# Side-chain preferences of a minibinder against a Pseudomonas CdiI immunity protein

The target is a CdiI immunity protein domain-containing protein from Pseudomonas.

Target sequence: MNQDYPELQQFLAGYFNQDWVDDHKSADGVINYFISDSSEETKTIVQRELDRLISTEKTEKELEDFLFSEMGCYYYYLNEWNDGRTWLKHVASALSNGNPKK

Starting binder sequence: SKKEIEERIETLKFLIRDNSKTMQDLSFMSKEDPGNEDIKRAIKETKEIGDALLAELAQAQAELAAVEAQ

Backbone model:
Amino acid sequence: MNQDYPELQQFLAGYFNQDWVDDHKSADGVINYFISDSSEETKTIVQRELDRLISTEKTEKELEDFLFSEMGCYYYYLNEWNDGRTWLKHVASALSNGNPKK
Amino acid sequence: SKKEIEERIETLKFLIRDNSKTMQDLSFMSKEDPGNEDIKRAIKETKEIGDALLAELAQAQAELAAVEAQ
């Protein structure tokens, strides 16, 4: 378990595992499944950790290496996104919409 | 050696990243040509390679941790 991003790691490695393309039609489908499958507490922690990762000074190369190697994310986001930070901001936005304050 | 294990880990990480790109490329091709059995077979083979790479990485990481504990 990653000590700096434990819940984000569980999300990325668990839901974007090497088989994700067999189970889901798109990366957004994976994200929506996580949102529907997870407690509000888990989503809040993941969102906080995600915001922290986005705010780091990692270069795009460092971020790509981190996501694939440390977080176990089997989603090759460069096929659909210009860089990892842009994709991560998209994920954060989806979590906000799926976890509205009420 | 520790250096050899670290180099193997970096090679495995590169291959895993390349494997993930290939899986997505094949998934896109399959969606454009549903029923193409050659693409479905390539997906299965690529998944098997990815499974093996992840197992090898886990083993190499365990070997590195054992060496560093000495």

All structures and binding effects here are computed rather than measured, and may be mistaken.

## The helical face opposite target Gln18, Val21 and Tyr76

Carrying Lys21→Ile and Leu54→Arg, the binder is predicted to bind better than the starting design. On helix 1, Ile21 keeps the lysine's contact with target Tyr76, offering the ring a wholly nonpolar partner. On helix 2, Arg54 rests against target Gln18, which the leucine only grazes, while binder Asp51 loses its hydrogen bond to that glutamine. Neither swap can be credited alone, and both enter the reference, the design on which further mutants are built.

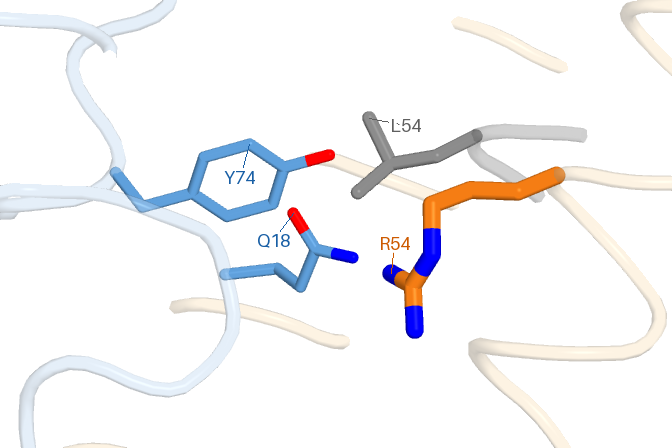
Leu54→Arg beside target Gln18 and Tyr74, with the old side chain gray, the new one orange and target residues blue. These views use one predicted model apiece and draw its polar contacts as dashes; the description keeps to bonds found in a majority of the models.

Together, Asp25→Pro and Ser27→Glu greatly destabilize the modelled complex. In the reference, Asp25 hydrogen-bonds to target Asn79 and Ser27 lies against target Val21; the mutant cannot be placed reliably. Proline may distort helix 1, and glutamate may be repelled by nearby target acids.

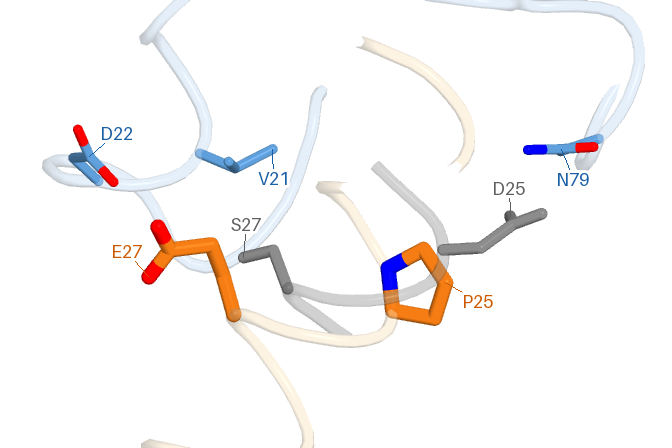
Ser27→Glu and Asp25→Pro with target Val21, Asp22 and Asn79.

With Ile21→Met and Ser27→Tyr, binding is expected to be far looser than in the reference. No dependable arrangement emerges to show what replaces the contacts with target Tyr76 and Val21. Tyrosine may be too bulky for the serine's place, although methionine could share the blame.

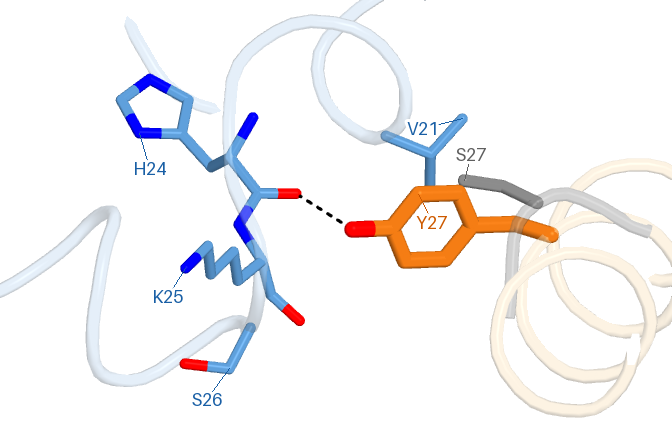
Ser27→Tyr with target Val21, His24, Lys25 and Ser26.

## Around target Phe68

Carrying Ser20→Ile, the binder is predicted to bind worse than the reference. Isoleucine retains the serine's contact with target Tyr74 and also reaches target Phe68, but binder Ile16 loses its packing against Tyr74. That loss may outweigh the added hydrophobic contact in this background.

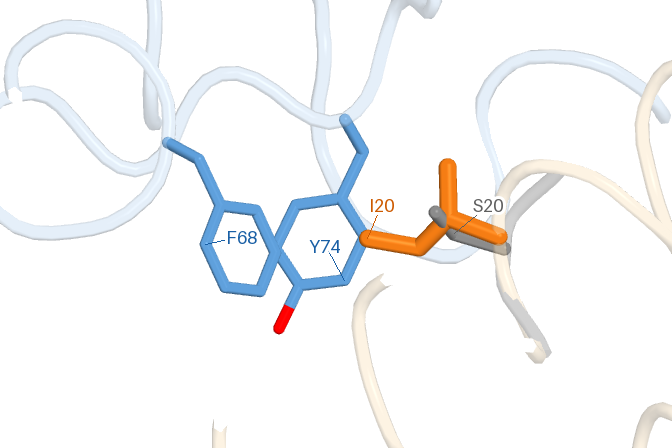
Ser20→Ile with target Phe68 and Tyr74.

The swap Lys13→Ser leaves the computed stability essentially unchanged. Lysine only brushes target Phe68 and Ser69, and serine still grazes Phe68, so there seems little to lose. The reference keeps Lys13.

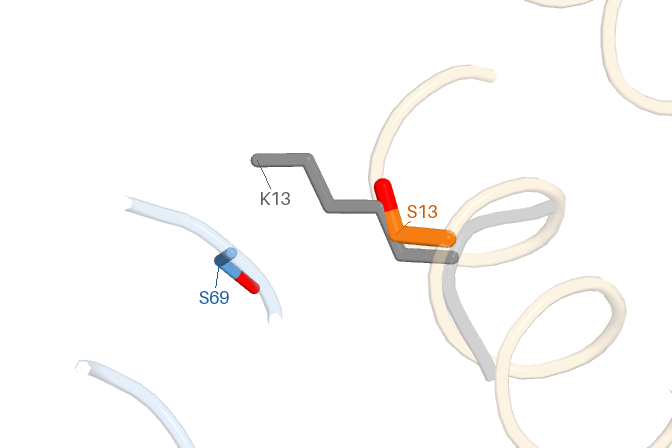
Lys13→Ser with target Ser69.

For Arg17→Asn with Arg54→Asn, the prediction is a much looser binder. Arg17 normally forms a salt bridge with target Glu64 and lies along target Phe68 and Tyr76, while Arg54 meets target Gln18. The mutant has no reliable docked structure, but short, neutral asparagines plausibly lack the reach and charge for these roles.

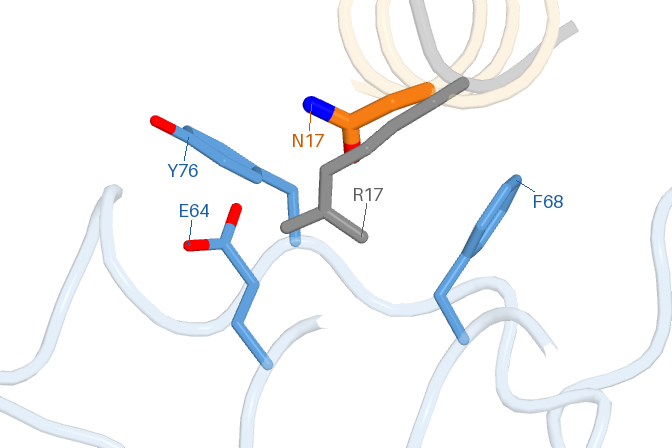
Arg17→Asn with target Glu64, Phe68 and Tyr76.

Carrying Arg17→Tyr and Phe28→Trp, the binder is expected to bind worse, and its position on the target is uncertain. Phe28 has no consistent target contact at this stage, whereas tyrosine cannot reproduce the arginine's salt bridge to target Glu64. The missing charge is a reasonable suspect, though the larger tryptophan may also interfere.

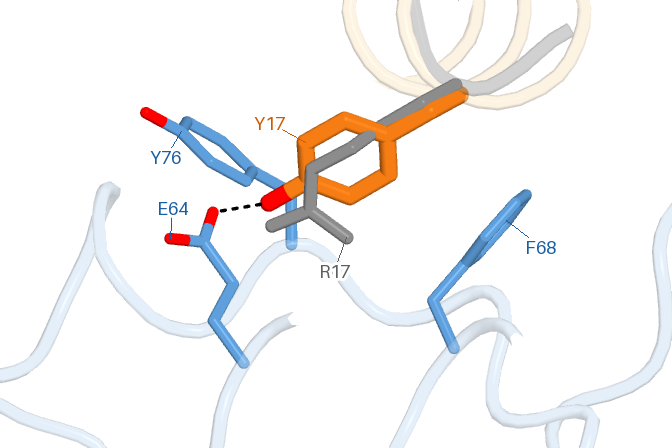
Arg17→Tyr with target Glu64, Phe68 and Tyr76.

## Between the target loops bearing Gln18 and Tyr74

The pair Ile21→Gln and Gln24→Leu strongly destabilizes the predicted complex. In the reference, Ile21 touches target Tyr76, and Gln24 nestles among target Trp20, Val21, Tyr75 and Tyr76, hydrogen-bonding to the Tyr76 backbone. The swaps make a nonpolar contact polar and remove a hydrogen-bonding group, but without a trustworthy structure their separate costs remain unclear.

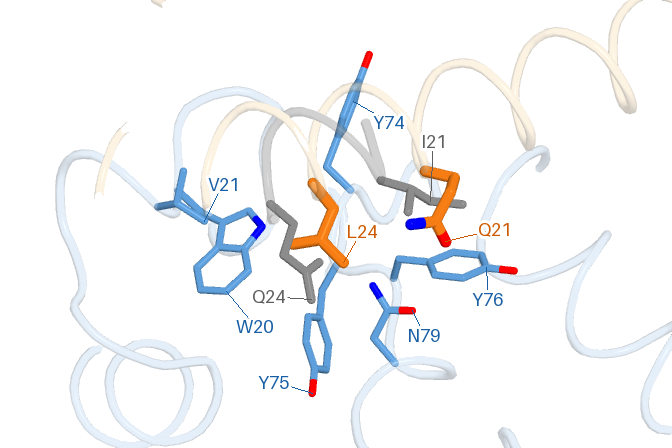
Gln24→Leu and Ile21→Gln with target Trp20, Val21, Tyr75 and Tyr76.

With Met23→Leu and Ser27→Gln, binding is expected to be tighter than in the reference. Where methionine only skims target Val21, Leu23 settles against target Gln18 and Tyr74. Gln27 preserves the serine's Val21 contact, and its longer side chain hydrogen-bonds to target Asp19 and the Gln18 backbone, suggesting that a neutral amide suits this polar loop.

Neighbouring contacts shift too. Binder Ile16 and Ser20 leave target Tyr74, Ser20 meets target Phe68, and binder Gln24 leaves target Tyr75. Binder Lys13 and the like-charged Glu10 both approach target Asp65. The double mutant becomes the reference.

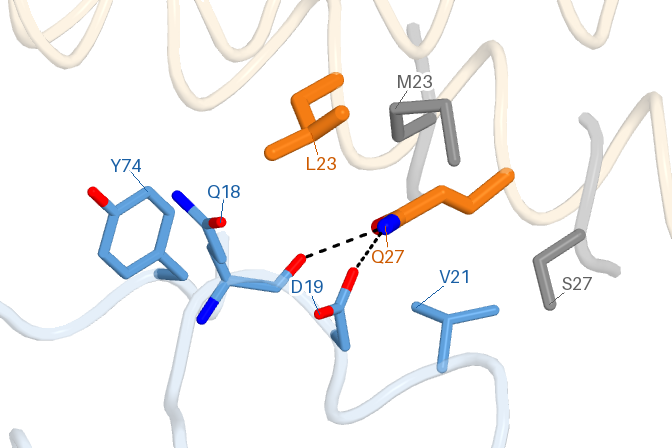
Ser27→Gln and Met23→Leu with target Gln18, Asp19, Val21 and Tyr74.

Carrying Ser20→Ile in this new background, the binder is predicted to bind far better than the reference. Serine touches only target Phe68, whereas isoleucine spans the aromatic pair Phe68 and Tyr74. Binder Arg17 moves its packing from target Glu64 to Tyr76 while keeping its salt bridge.

The same swap is unfavorable earlier, where it costs binder Ile16 its contact with target Tyr74. Here that contact is already absent, so the extra hydrophobic packing may come without the penalty. Ile20 joins the reference.

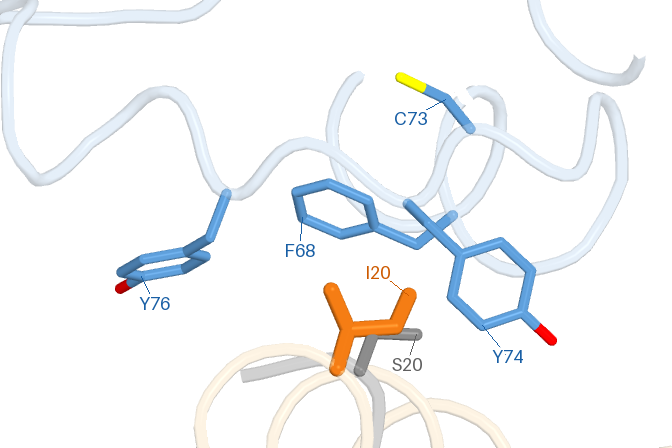
Ser20→Ile with target Phe68, Cys73, Tyr74 and Tyr76.

Combining Leu23→Phe and Phe28→Tyr destabilizes the modelled complex. Phe23 keeps the leucine's partners, but position 28, which now touches target Trp20 and Val21 in the reference, retains only Val21. Binder Gln24 also leaves Trp20, and Gln27 loses its bond to target Asp19, although binder Asp51 regains one to target Gln18. The larger side chains may unsettle the local fit.

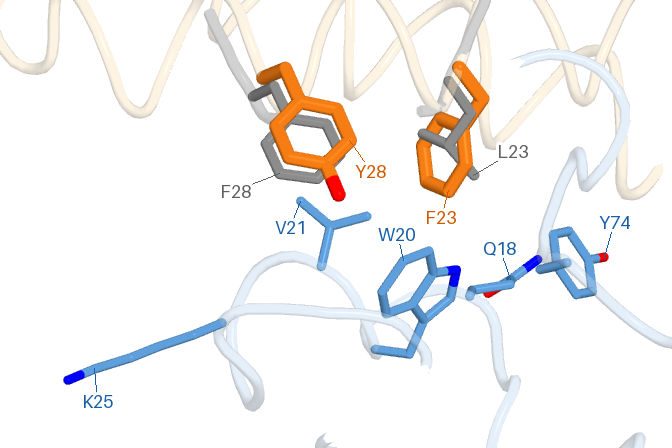
Phe28→Tyr and Leu23→Phe with target Gln18, Trp20, Val21 and Tyr74.

## Helix 2 and the interface margins

For Arg54→His with Leu57→Ile, predicted binding is on par with the reference. Arg54 by now lies against target Tyr74 and hydrogen-bonds to it and to the target Phe68 backbone; histidine keeps only the Tyr74 bond. Either residue at 57 merely grazes target Ser69. Gains elsewhere, including a salt bridge from binder Lys13 to target Asp65, may offset these losses and that of the bond from binder Gln27 to target Asp19. Neither swap is kept.

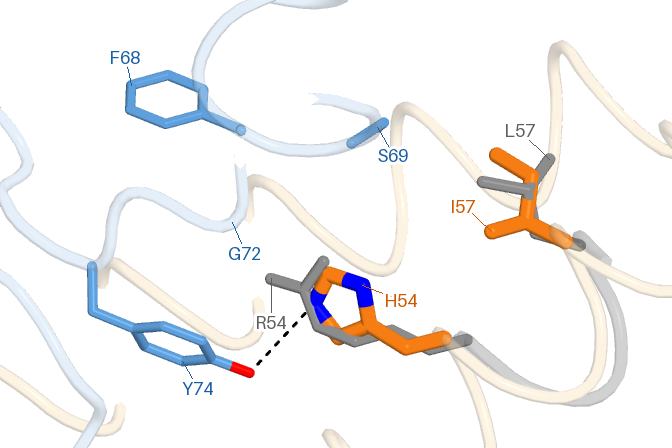
Arg54→His and Leu57→Ile with target Phe68, Ser69, Gly72 and Tyr74.

Carrying Gln24→Ala and Arg54→Phe, the binder is expected to bind much like the reference. Alanine gives up target Trp20 and the bond to the Tyr76 backbone. Phenylalanine trades the arginine's hydrogen bonds for broad contact with target Phe68, Ser69, Gly72 and Tyr74. Amid several other shifts, this packing may compensate for the missing bonds. The reference stands.

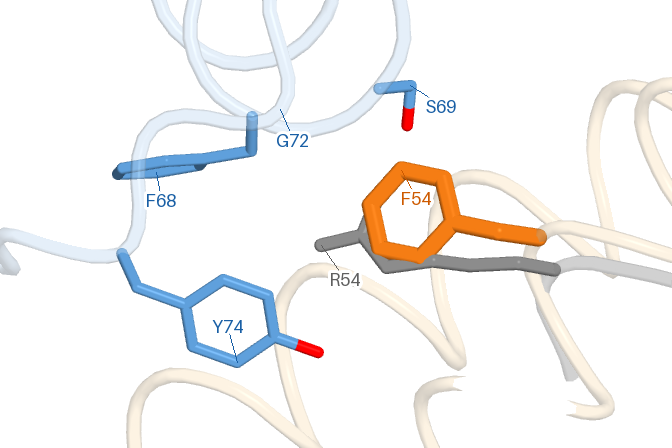
Arg54→Phe with target Phe68, Ser69, Gly72 and Tyr74.

The swaps Glu10→Gln and Phe28→Leu leave the modelled complex about as stable as before. Gln10 replaces a salt bridge to target Lys61 with a hydrogen bond and removes a negative charge near target Asp65, effects that may cancel. Leu28 holds target Val21 but loses Trp20. Neither swap is carried forward.

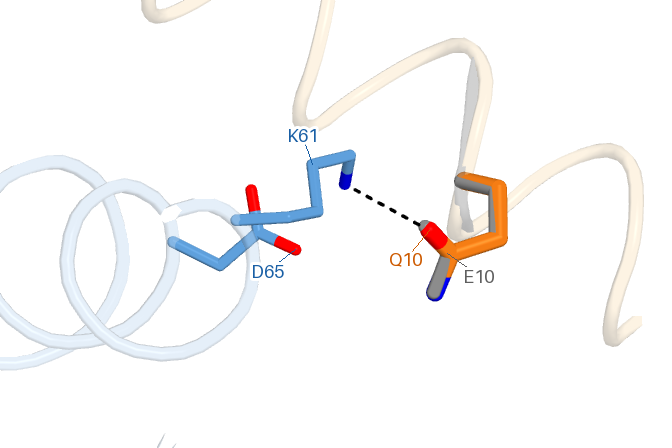
Glu10→Gln with target Lys61 and Asp65.

With Ile16→Tyr, the prediction is a looser binder. Isoleucine scarcely reaches target Phe68 and Ser69, while tyrosine presses against Phe68 and hydrogen-bonds to target Tyr74. Binder Arg54, however, loses its Phe68 backbone bond and its Tyr74 packing, suggesting that the two side chains compete for one patch.

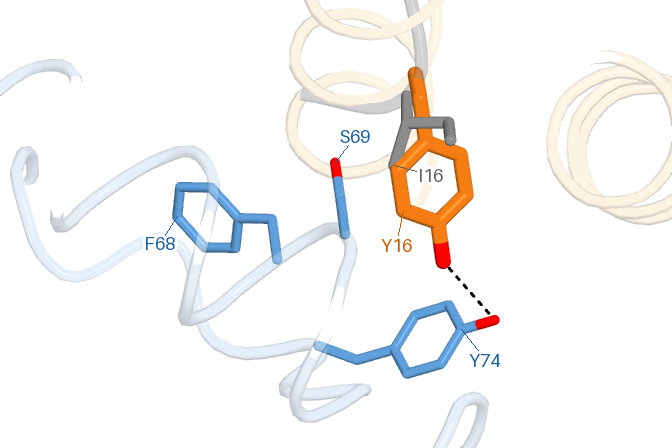
Ile16→Tyr with target Phe68, Ser69 and Tyr74.

Carrying Leu23→Val and Arg54→Val, the binder is predicted to bind far worse. Val23 loses target Tyr74 and only skims Gln18, while Val54 makes no lasting target contact. Both valines appear too short to reach the surface their predecessors cover.

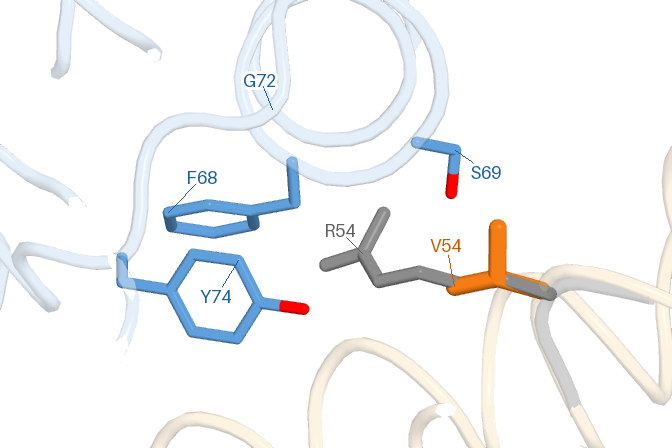
Arg54→Val with target Phe68, Ser69, Gly72 and Tyr74.

## The interface as a whole

The best design of the series combines Ser20→Ile, Lys21→Ile, Met23→Leu, Ser27→Gln and Leu54→Arg. It is predicted to bind far better than the start, with a confidently modelled interface.

Final binder sequence: SKKEIEERIETLKFLIRDNIITLQDLQFMSKEDPGNEDIKRAIKETKEIGDALRAELAQAQAELAAVEAQ

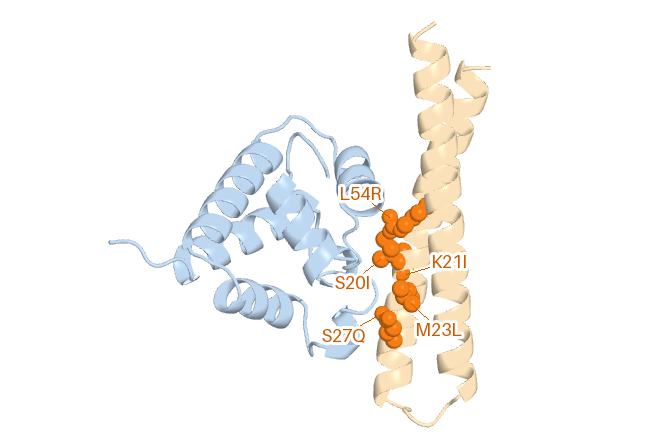
The final complex, with the target pale blue, the binder pale orange and side chains that differ from the start as orange spheres.

The predictions favor medium-sized aliphatic side chains at binder positions 20, 21 and 23, covering target Phe68, Tyr74 and Tyr76, although Ile20 helps only in the background containing Leu23 and Gln27. Around this core they favor long polar residues: Arg17 pairs with target Glu64, Gln27 bonds to the target's Gln18–Asp19 loop, and Lys47 pairs with Asp19. Position 54 seems to need reach more than charge, since mutants with histidine or phenylalanine match the arginine reference. Binder positions 10, 13 and 57 tolerate the swaps tried, and the backbone bond made by Gln24 is dispensable alongside Phe54.

The predictions disfavor tyrosine at binder position 16. On the less direct evidence of paired swaps, they also argue against proline within helix 1, removal of Arg17, glutamate or tyrosine at 27, phenylalanine at 23, and short side chains at 23 and 54.